The binder covered a largely hydrophobic surface of a bacterial Eco29kI family restriction endonuclease, formed by an aromatic-rich helix and the strands beside it. The starting design was a 75-residue minibinder with three helices.

Target sequence: MTRIVGPQASGIYALYYKGDLVYIGKASKGTTKSKRTLRARLAEHATKIGGRQNIKMEDMSCRYLTLASEWWVFAAEFALITHYRPTWNESGFGSKVPGKGRPGTHRVSRWNELYPPR

Starting binder: QNPFSEAFVYRIMKKLLRRAKREYRRAKRRGDLKKSEEVRDFIKEMEKSMKGSKKDKKEMKELMKFMREVEKDAQ

This is the structural model for those sequences.
Amino acid sequence: MTRIVGPQASGIYALYYKGDLVYIGKASKGTTKSKRTLRARLAEHATKIGGRQNIKMEDMSCRYLTLASEWWVFAAEFALITHYRPTWNESGFGSKVPGKGRPGTHRVSRWNELYPPR
Amino acid sequence: QNPFSEAFVYRIMKKLLRRAKREYRRAKRRGDLKKSEEVRDFIKEMEKSMKGSKKDKKEMKELMKFMREVEKDAQ
């Protein structure tokens, strides 16, 4: 069983669900406290996933790379998202604002529709 | 060609720079001086990083290795 756990350092990570790359994200010193380290950011994701239906933590895995430069962290995340276009990056998993499109919409994101709260 | 090359990463960074320049123009057009200065500073830092120090090249090499591992796992 692979867990989504990371070190107390800045960097980037990739999340896999059932072996498919679904999400690219980052943790950097220039962000909020809960997002400054891979450990904290991945723990937030684990808590979120654990509270959802239709998804099992044992089907999740991750890779991460520690990076010291805040600029490299930002640029690397952008490069990886642009190249891989992971489905969870485009479906609302990592965003507090629902869905894509127009501001002010109250639609539940596609990710939240697939994996509703318990 | 090779999605794990230095040239590819550089190309993606250029895309990020173009997006930042658009945001700068939008902020200037609407008179948002604080945002325009923040974005201008971001652009300057980005252009400096694209010149490539020894430290930048090391991190780029590790990123390319990571991307290869991600690509392998995604198959």

All structures and outcomes were computed, so each verdict came from a prediction of the interface and not from an assay.

## Round 1: V70T

V70, in binder helix 3, rested against target Y84. With V70T, the binder was predicted to perform like the starting design. Threonine kept that contact and added a hydrogen bond to target R63, to no evident benefit.

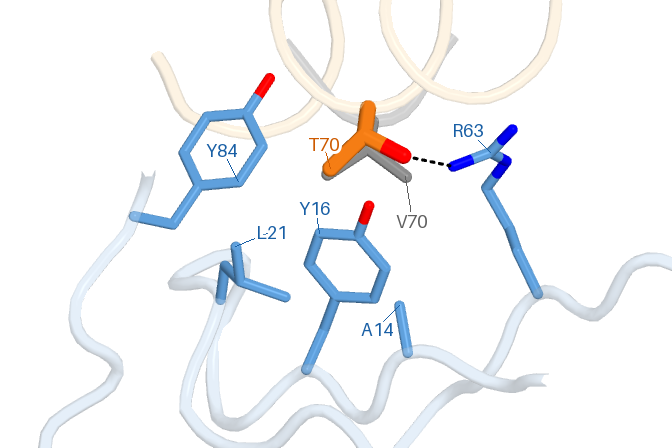
V70T near target Y16, R63 and Y84, with the old side chain gray, the new one orange and target residues blue. Only one of the repeated predictions is pictured each time, with dashes for its possible hydrogen bonds; a bond that most other predictions lack is treated as absent in the text.

## Round 2: I12Q+E71V

Binder I12, in helix 1, touched target A79, while E71, in helix 3, hydrogen-bonded to target Y84. Upon mutation, the modelled complex formed about as readily. Q12 lay against target F78 and A79, and V71 against target Y84, so new packing may have offset the lost bond.

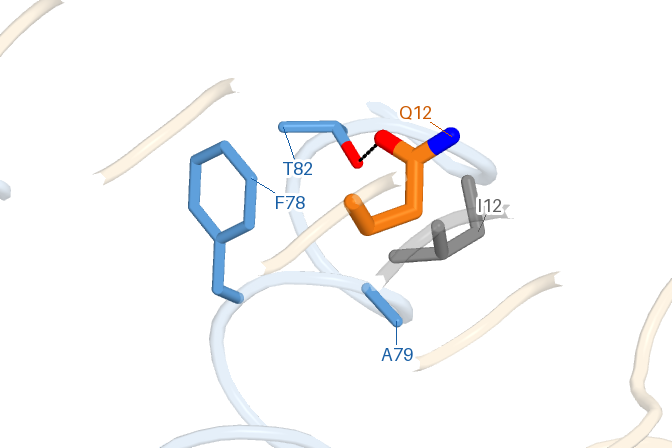
I12Q with target F78, A79 and T82.

## Round 3: M60R

M60, in helix 3, leaned on target W72. In the prediction, M60R appeared neutral. Arginine met the same ring, probably using its aliphatic stem much as methionine had.

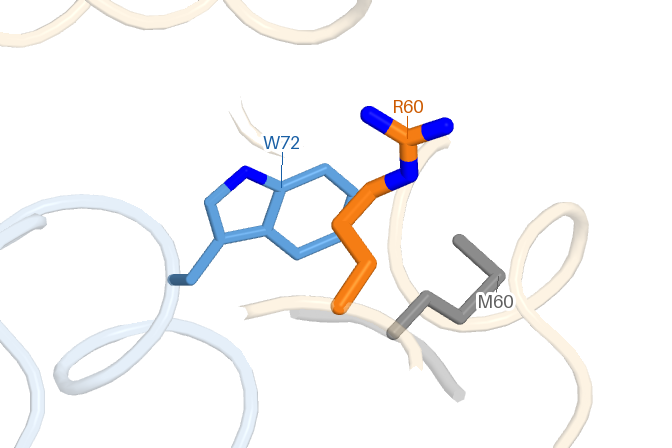
M60R with target W72.

## Round 4: A74L

A74, near the end of helix 3, made no stable target contact. The computed outcome for A74L was a gain, and this design became the current lead. Leucine reached target Y16, L21 and Y84, apparently covering a hydrophobic patch for which alanine was too short.

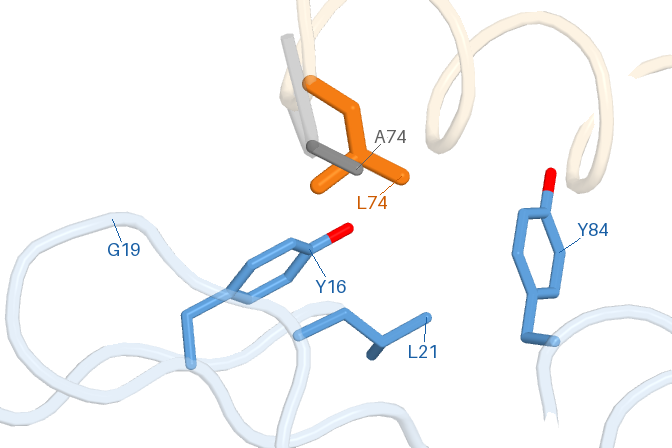
A74L with target Y16, G19, L21 and Y84.

## Round 5: E62D

E62, in helix 3, lay against target L65. Carrying E62D, the binder was expected to bind much like the current lead. Aspartate kept the contact, suggesting that the extra length of glutamate was dispensable.

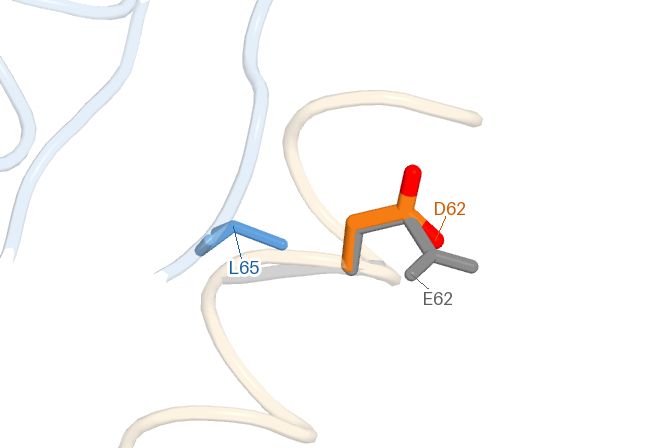
E62D with target L65.

## Round 6: F66I

F66, in helix 3, sat among target I12, R63, Y64, L65 and L80. The F66I binder was predicted to fall far short of the current lead. It could not be placed reliably on the target, leaving its contacts unknown. The smaller, branched isoleucine probably could not fill the space occupied by the ring.

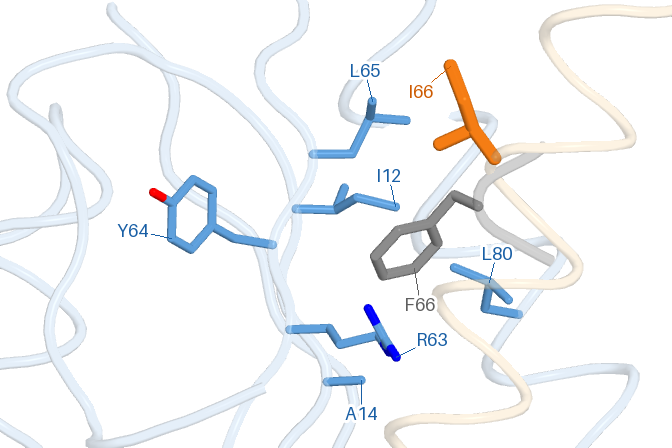
F66I laid onto the earlier design's pose, with target I12, R63, Y64, L65 and L80.

## Round 7: E59Q

E59, in helix 3, touched target L67 and W72 and hydrogen-bonded to the backbone of target A68 and S69. Upon E59Q, the modelled complex formed far more readily, and the mutation was kept.

Glutamine retained the packing, though not the hydrogen bonds in this model. Elsewhere, binder F4 gained contacts with target A79 and L80, and binder F8 with target A79. A neutral amide may be easier than a charged carboxylate to bury beside leucine and tryptophan.

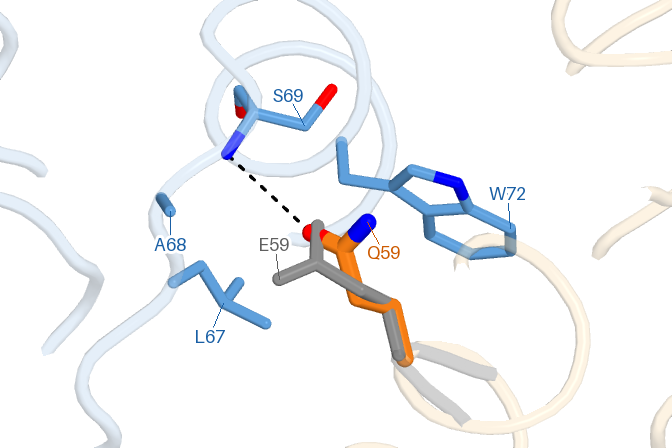
E59Q with target L67, A68, S69 and W72.

## Round 8: V70I

Binder V70 still rested on target Y84. V70I appeared to leave predicted binding unchanged. Isoleucine held that contact, while binder F66 gained target Y13 and binder L74 lost target L21, possibly an even trade.

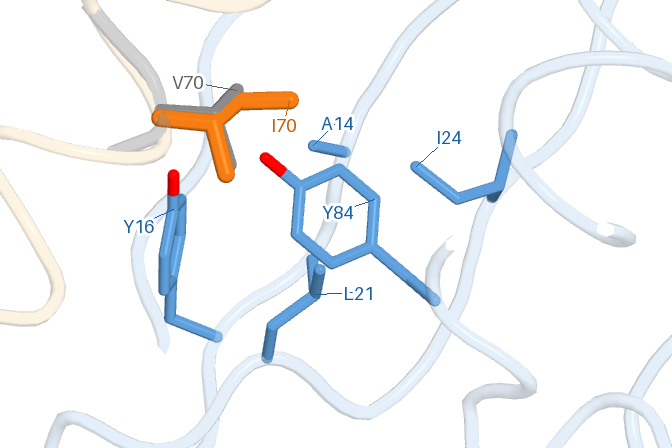
V70I with target Y16, L21 and Y84.

## Round 9: K35Y+M50I

In helix 2, K35 had no lasting target contact and M50 only grazed target W71. Against the current lead, the computed outcome for the pair was a loss. Neither new side chain engaged the target steadily, and the contacts did not explain the decline.

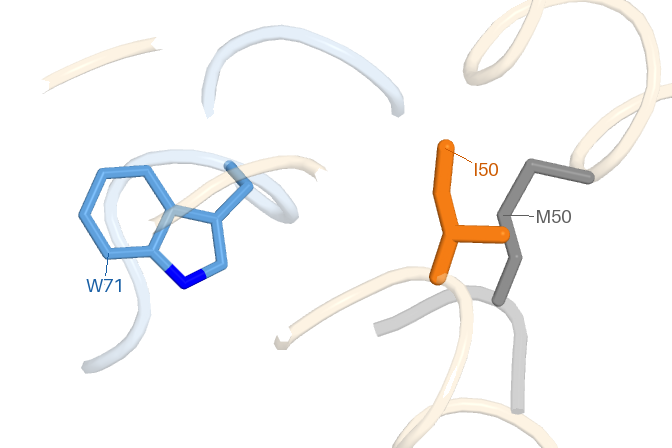
M50I with target W71.

## Round 10: F42W+Q59I

F42, in helix 2, touched target W71 and F74, and binder Q59 touched target L67 and W72. Carrying both mutations, the binder was predicted to be far weaker than the current lead.

W42 kept target F74 but exchanged W71 for packing and a hydrogen bond with target E70. I59 kept only target W72, and binder F4 and F8 lost target H83. Either the larger ring or the branched replacement for glutamine may have shifted the binder.

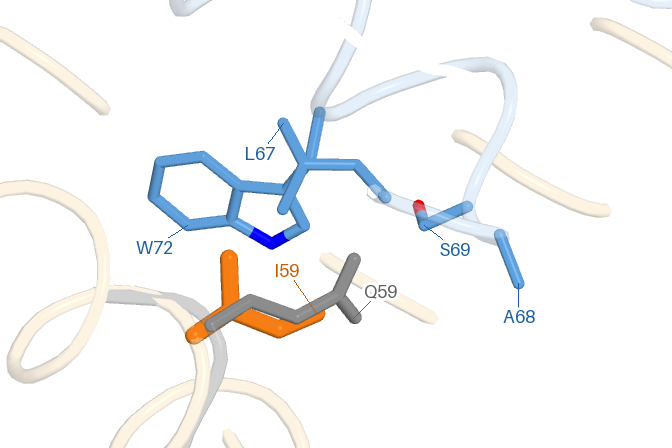
Q59I with target L67, A68, S69 and W72.

## Round 11: K35Y

Binder K35, which lacked a stable target partner, was next mutated alone. This binder performed like the current lead in the prediction. Tyrosine also found no partner, consistent with a position outside the interface.

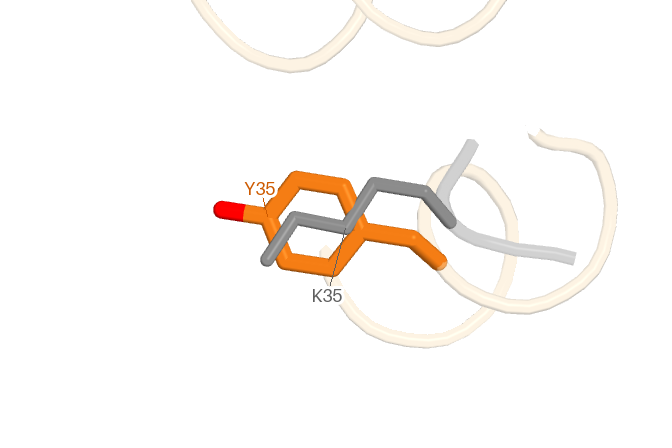
K35Y, with the old binder laid onto the new pose and no target residue near enough to draw.

## Round 12: A20L

A20, in helix 1, made no persistent target contact. Upon A20L, the modelled complex formed less readily. Leucine made none either, while binder F4 lost target A79 and L80, and binder F8 lost target A79. The added bulk may have disturbed packing between the binder's own helices.

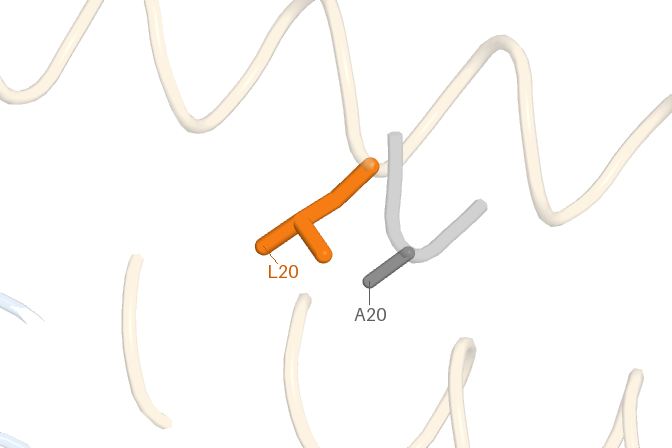
A20L, with no target residue close enough to show.

## Round 13: M50I

Binder M50 brushed target W71. On its own, M50I appeared neutral for predicted binding. Isoleucine had no steady target contact, suggesting that the marginal one mattered little in this lead. Thus neither mutation from round 9 reproduced the loss alone.

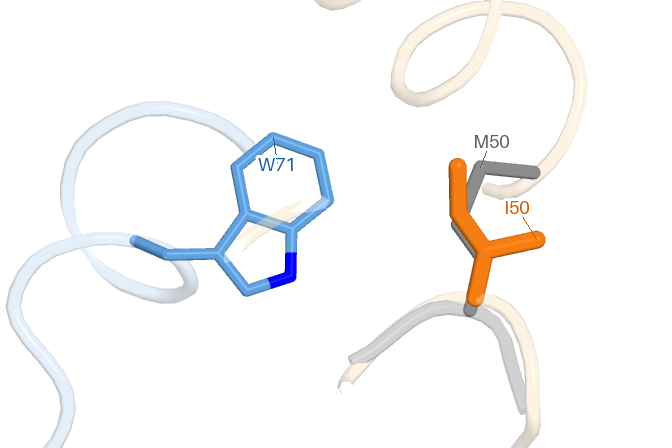
M50I with target W71.

## Round 14: E45R

E45, in helix 2, made only glancing contact with target W71. The computed outcome for E45R was a large loss. Arginine likewise skimmed that ring, but binder F4 lost target A79, L80 and H83. The local contacts offered no explanation, although reversing a charge in an already basic binder could have unsettled its helices.

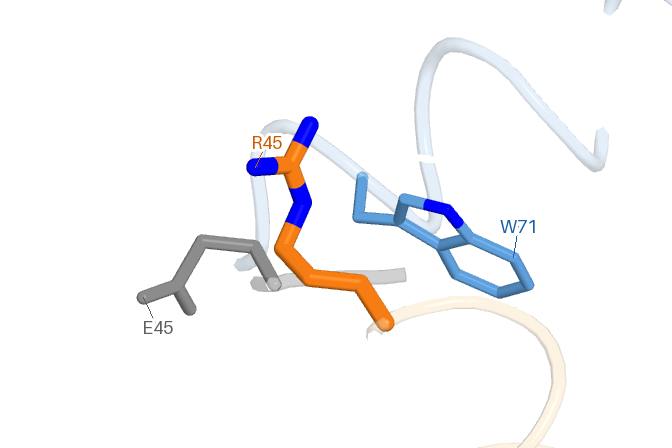
E45R with target W71.

## Round 15: S49G+M60L

S49, in helix 2, touched and hydrogen-bonded to target W71, and binder M60 lay on target W72. Carrying S49G+M60L, the design was predicted to bind more strongly and became the current lead.

G49 scarcely reached target W71, while L60 stayed on target W72. In helix 1, Y10 gained target W71, M13 moved from target W72 to F74 and A75, and L16 lost target W71 and A75. Removing the serine side chain may have allowed this repacking, but neither mutation was tested alone.

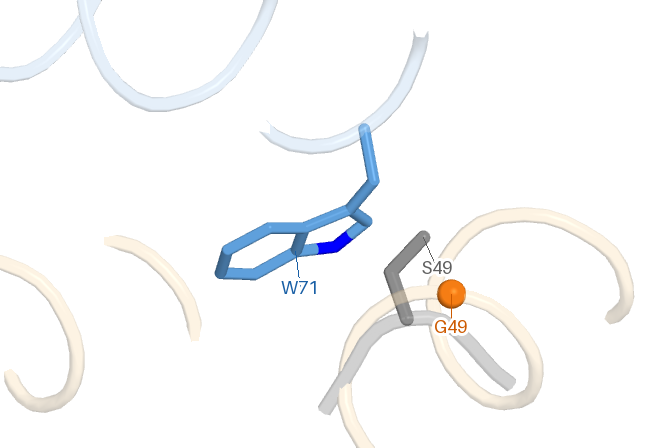
S49G with target W71, the old binder laid onto the new pose.

## Round 16: M50K

In the new lead, binder M50 packed against target W71. The M50K binder was predicted to underperform that lead by a wide margin. Lysine lost the contact, and binder F4 and F8 came away from target H83. Since isoleucine had been tolerated alone in the previous lead, the likely problem was a charge in a nonpolar setting.

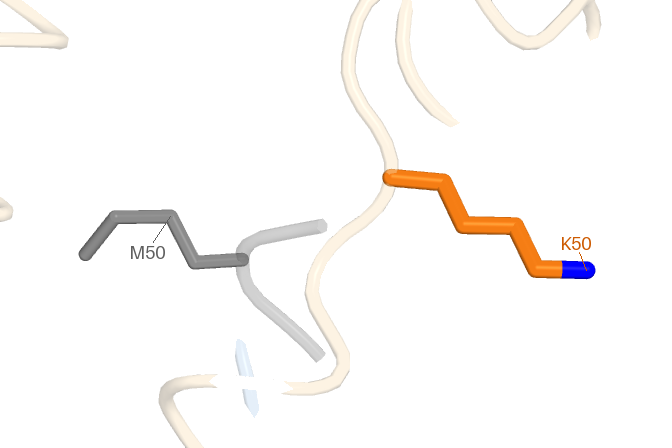
M50K, with the old binder laid onto the new pose and no target residue within drawing range.

## Round 17: L60E+E71K

Binder L60 touched target W72, and binder E71 both packed against and hydrogen-bonded to target Y84. Upon the double mutation, the modelled complex formed far less readily. E60 still met target W72, but K71 hardly reached target Y84. A carboxylate beside tryptophan or a charge reversal at position 71 could have been responsible, as both positions had tolerated other replacements.

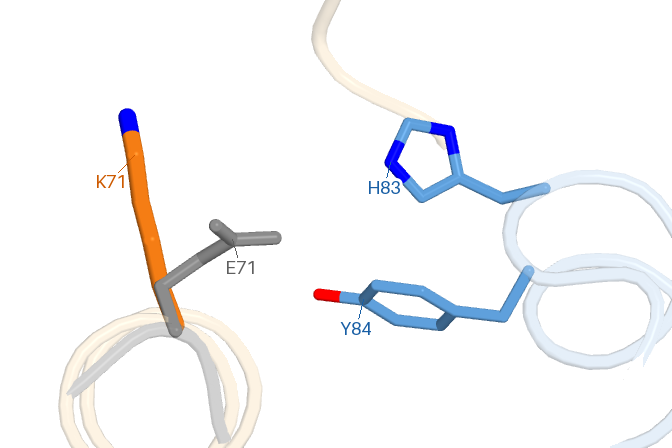
E71K with target H83 and Y84.

## Round 18: D73I

D73, in helix 3, touched target M1, hydrogen-bonded to target Y16 and formed a salt bridge with target R63. D73I appeared to compromise predicted binding severely. Isoleucine held none of these contacts, presumably because it offered neither a charge nor a hydrogen-bond acceptor.

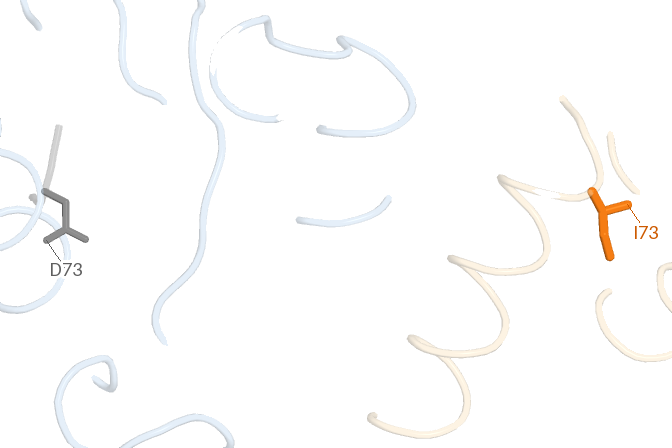
D73I, with the old binder laid onto the new pose and no target residue near enough to show.

## Round 19: Y10G

Y10, in helix 1, rested on target W71. Relative to the current lead, the computed outcome for Y10G was a large loss. Glycine made no stable target contact, and binder F4, F8 and M13 each lost some packing. Removal of the ring and the poor helix propensity of glycine may both have contributed.

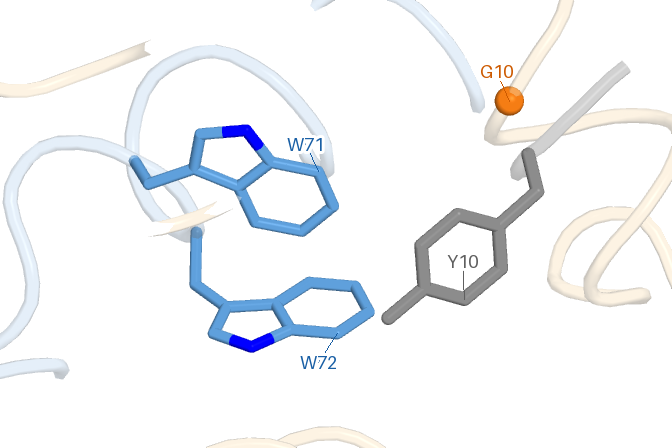
Y10G with target W71 and W72.

## The final design and the target's preferences

The best design was the lead from round 15, carrying S49G+E59Q+M60L+A74L. It was predicted to bind far better than the start, and its interface was modelled with confidence.

Final binder: QNPFSEAFVYRIMKKLLRRAKREYRRAKRRGDLKKSEEVRDFIKEMEKGMKGSKKDKKQLKELMKFMREVEKDLQ

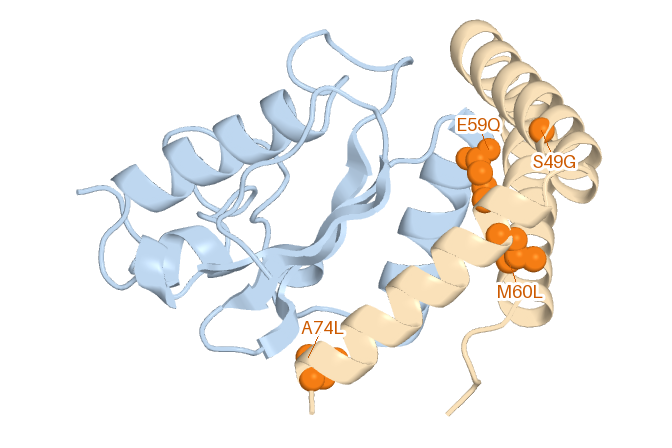
The final complex, with the target pale blue, the binder pale orange and side chains that differ from the start as orange spheres.

Along binder helix 3, the predictions favored an aromatic ring at position 66, set between the target's strands and its L80, and an aspartate at 73, paired with target Y16 and R63. They also favored leucine at 74, against target Y16 and Y84, and neutral glutamine at 59, beside target L67 and W72. Binder positions 62 and 70 accepted conservative changes without benefit.

Around target W71 and W72, the preferred binder had tyrosine at 10, a nonpolar residue at 50, and glycine at 49 together with leucine at 60. Binder F4 and F8 covered target A79 and H83 farther along that helix, and often lost contacts in poorer variants.

The predictions argued against replacing the rings at binder positions 10 and 66 with smaller residues, removing the carboxylate at 73, or placing lysine at 50. They also disfavored the pairs F42W+Q59I, L60E+E71K and K35Y+M50I. Added bulk at 20 and a charge reversal at 45 lowered predicted binding as well, even though those positions had little or no contact with the target.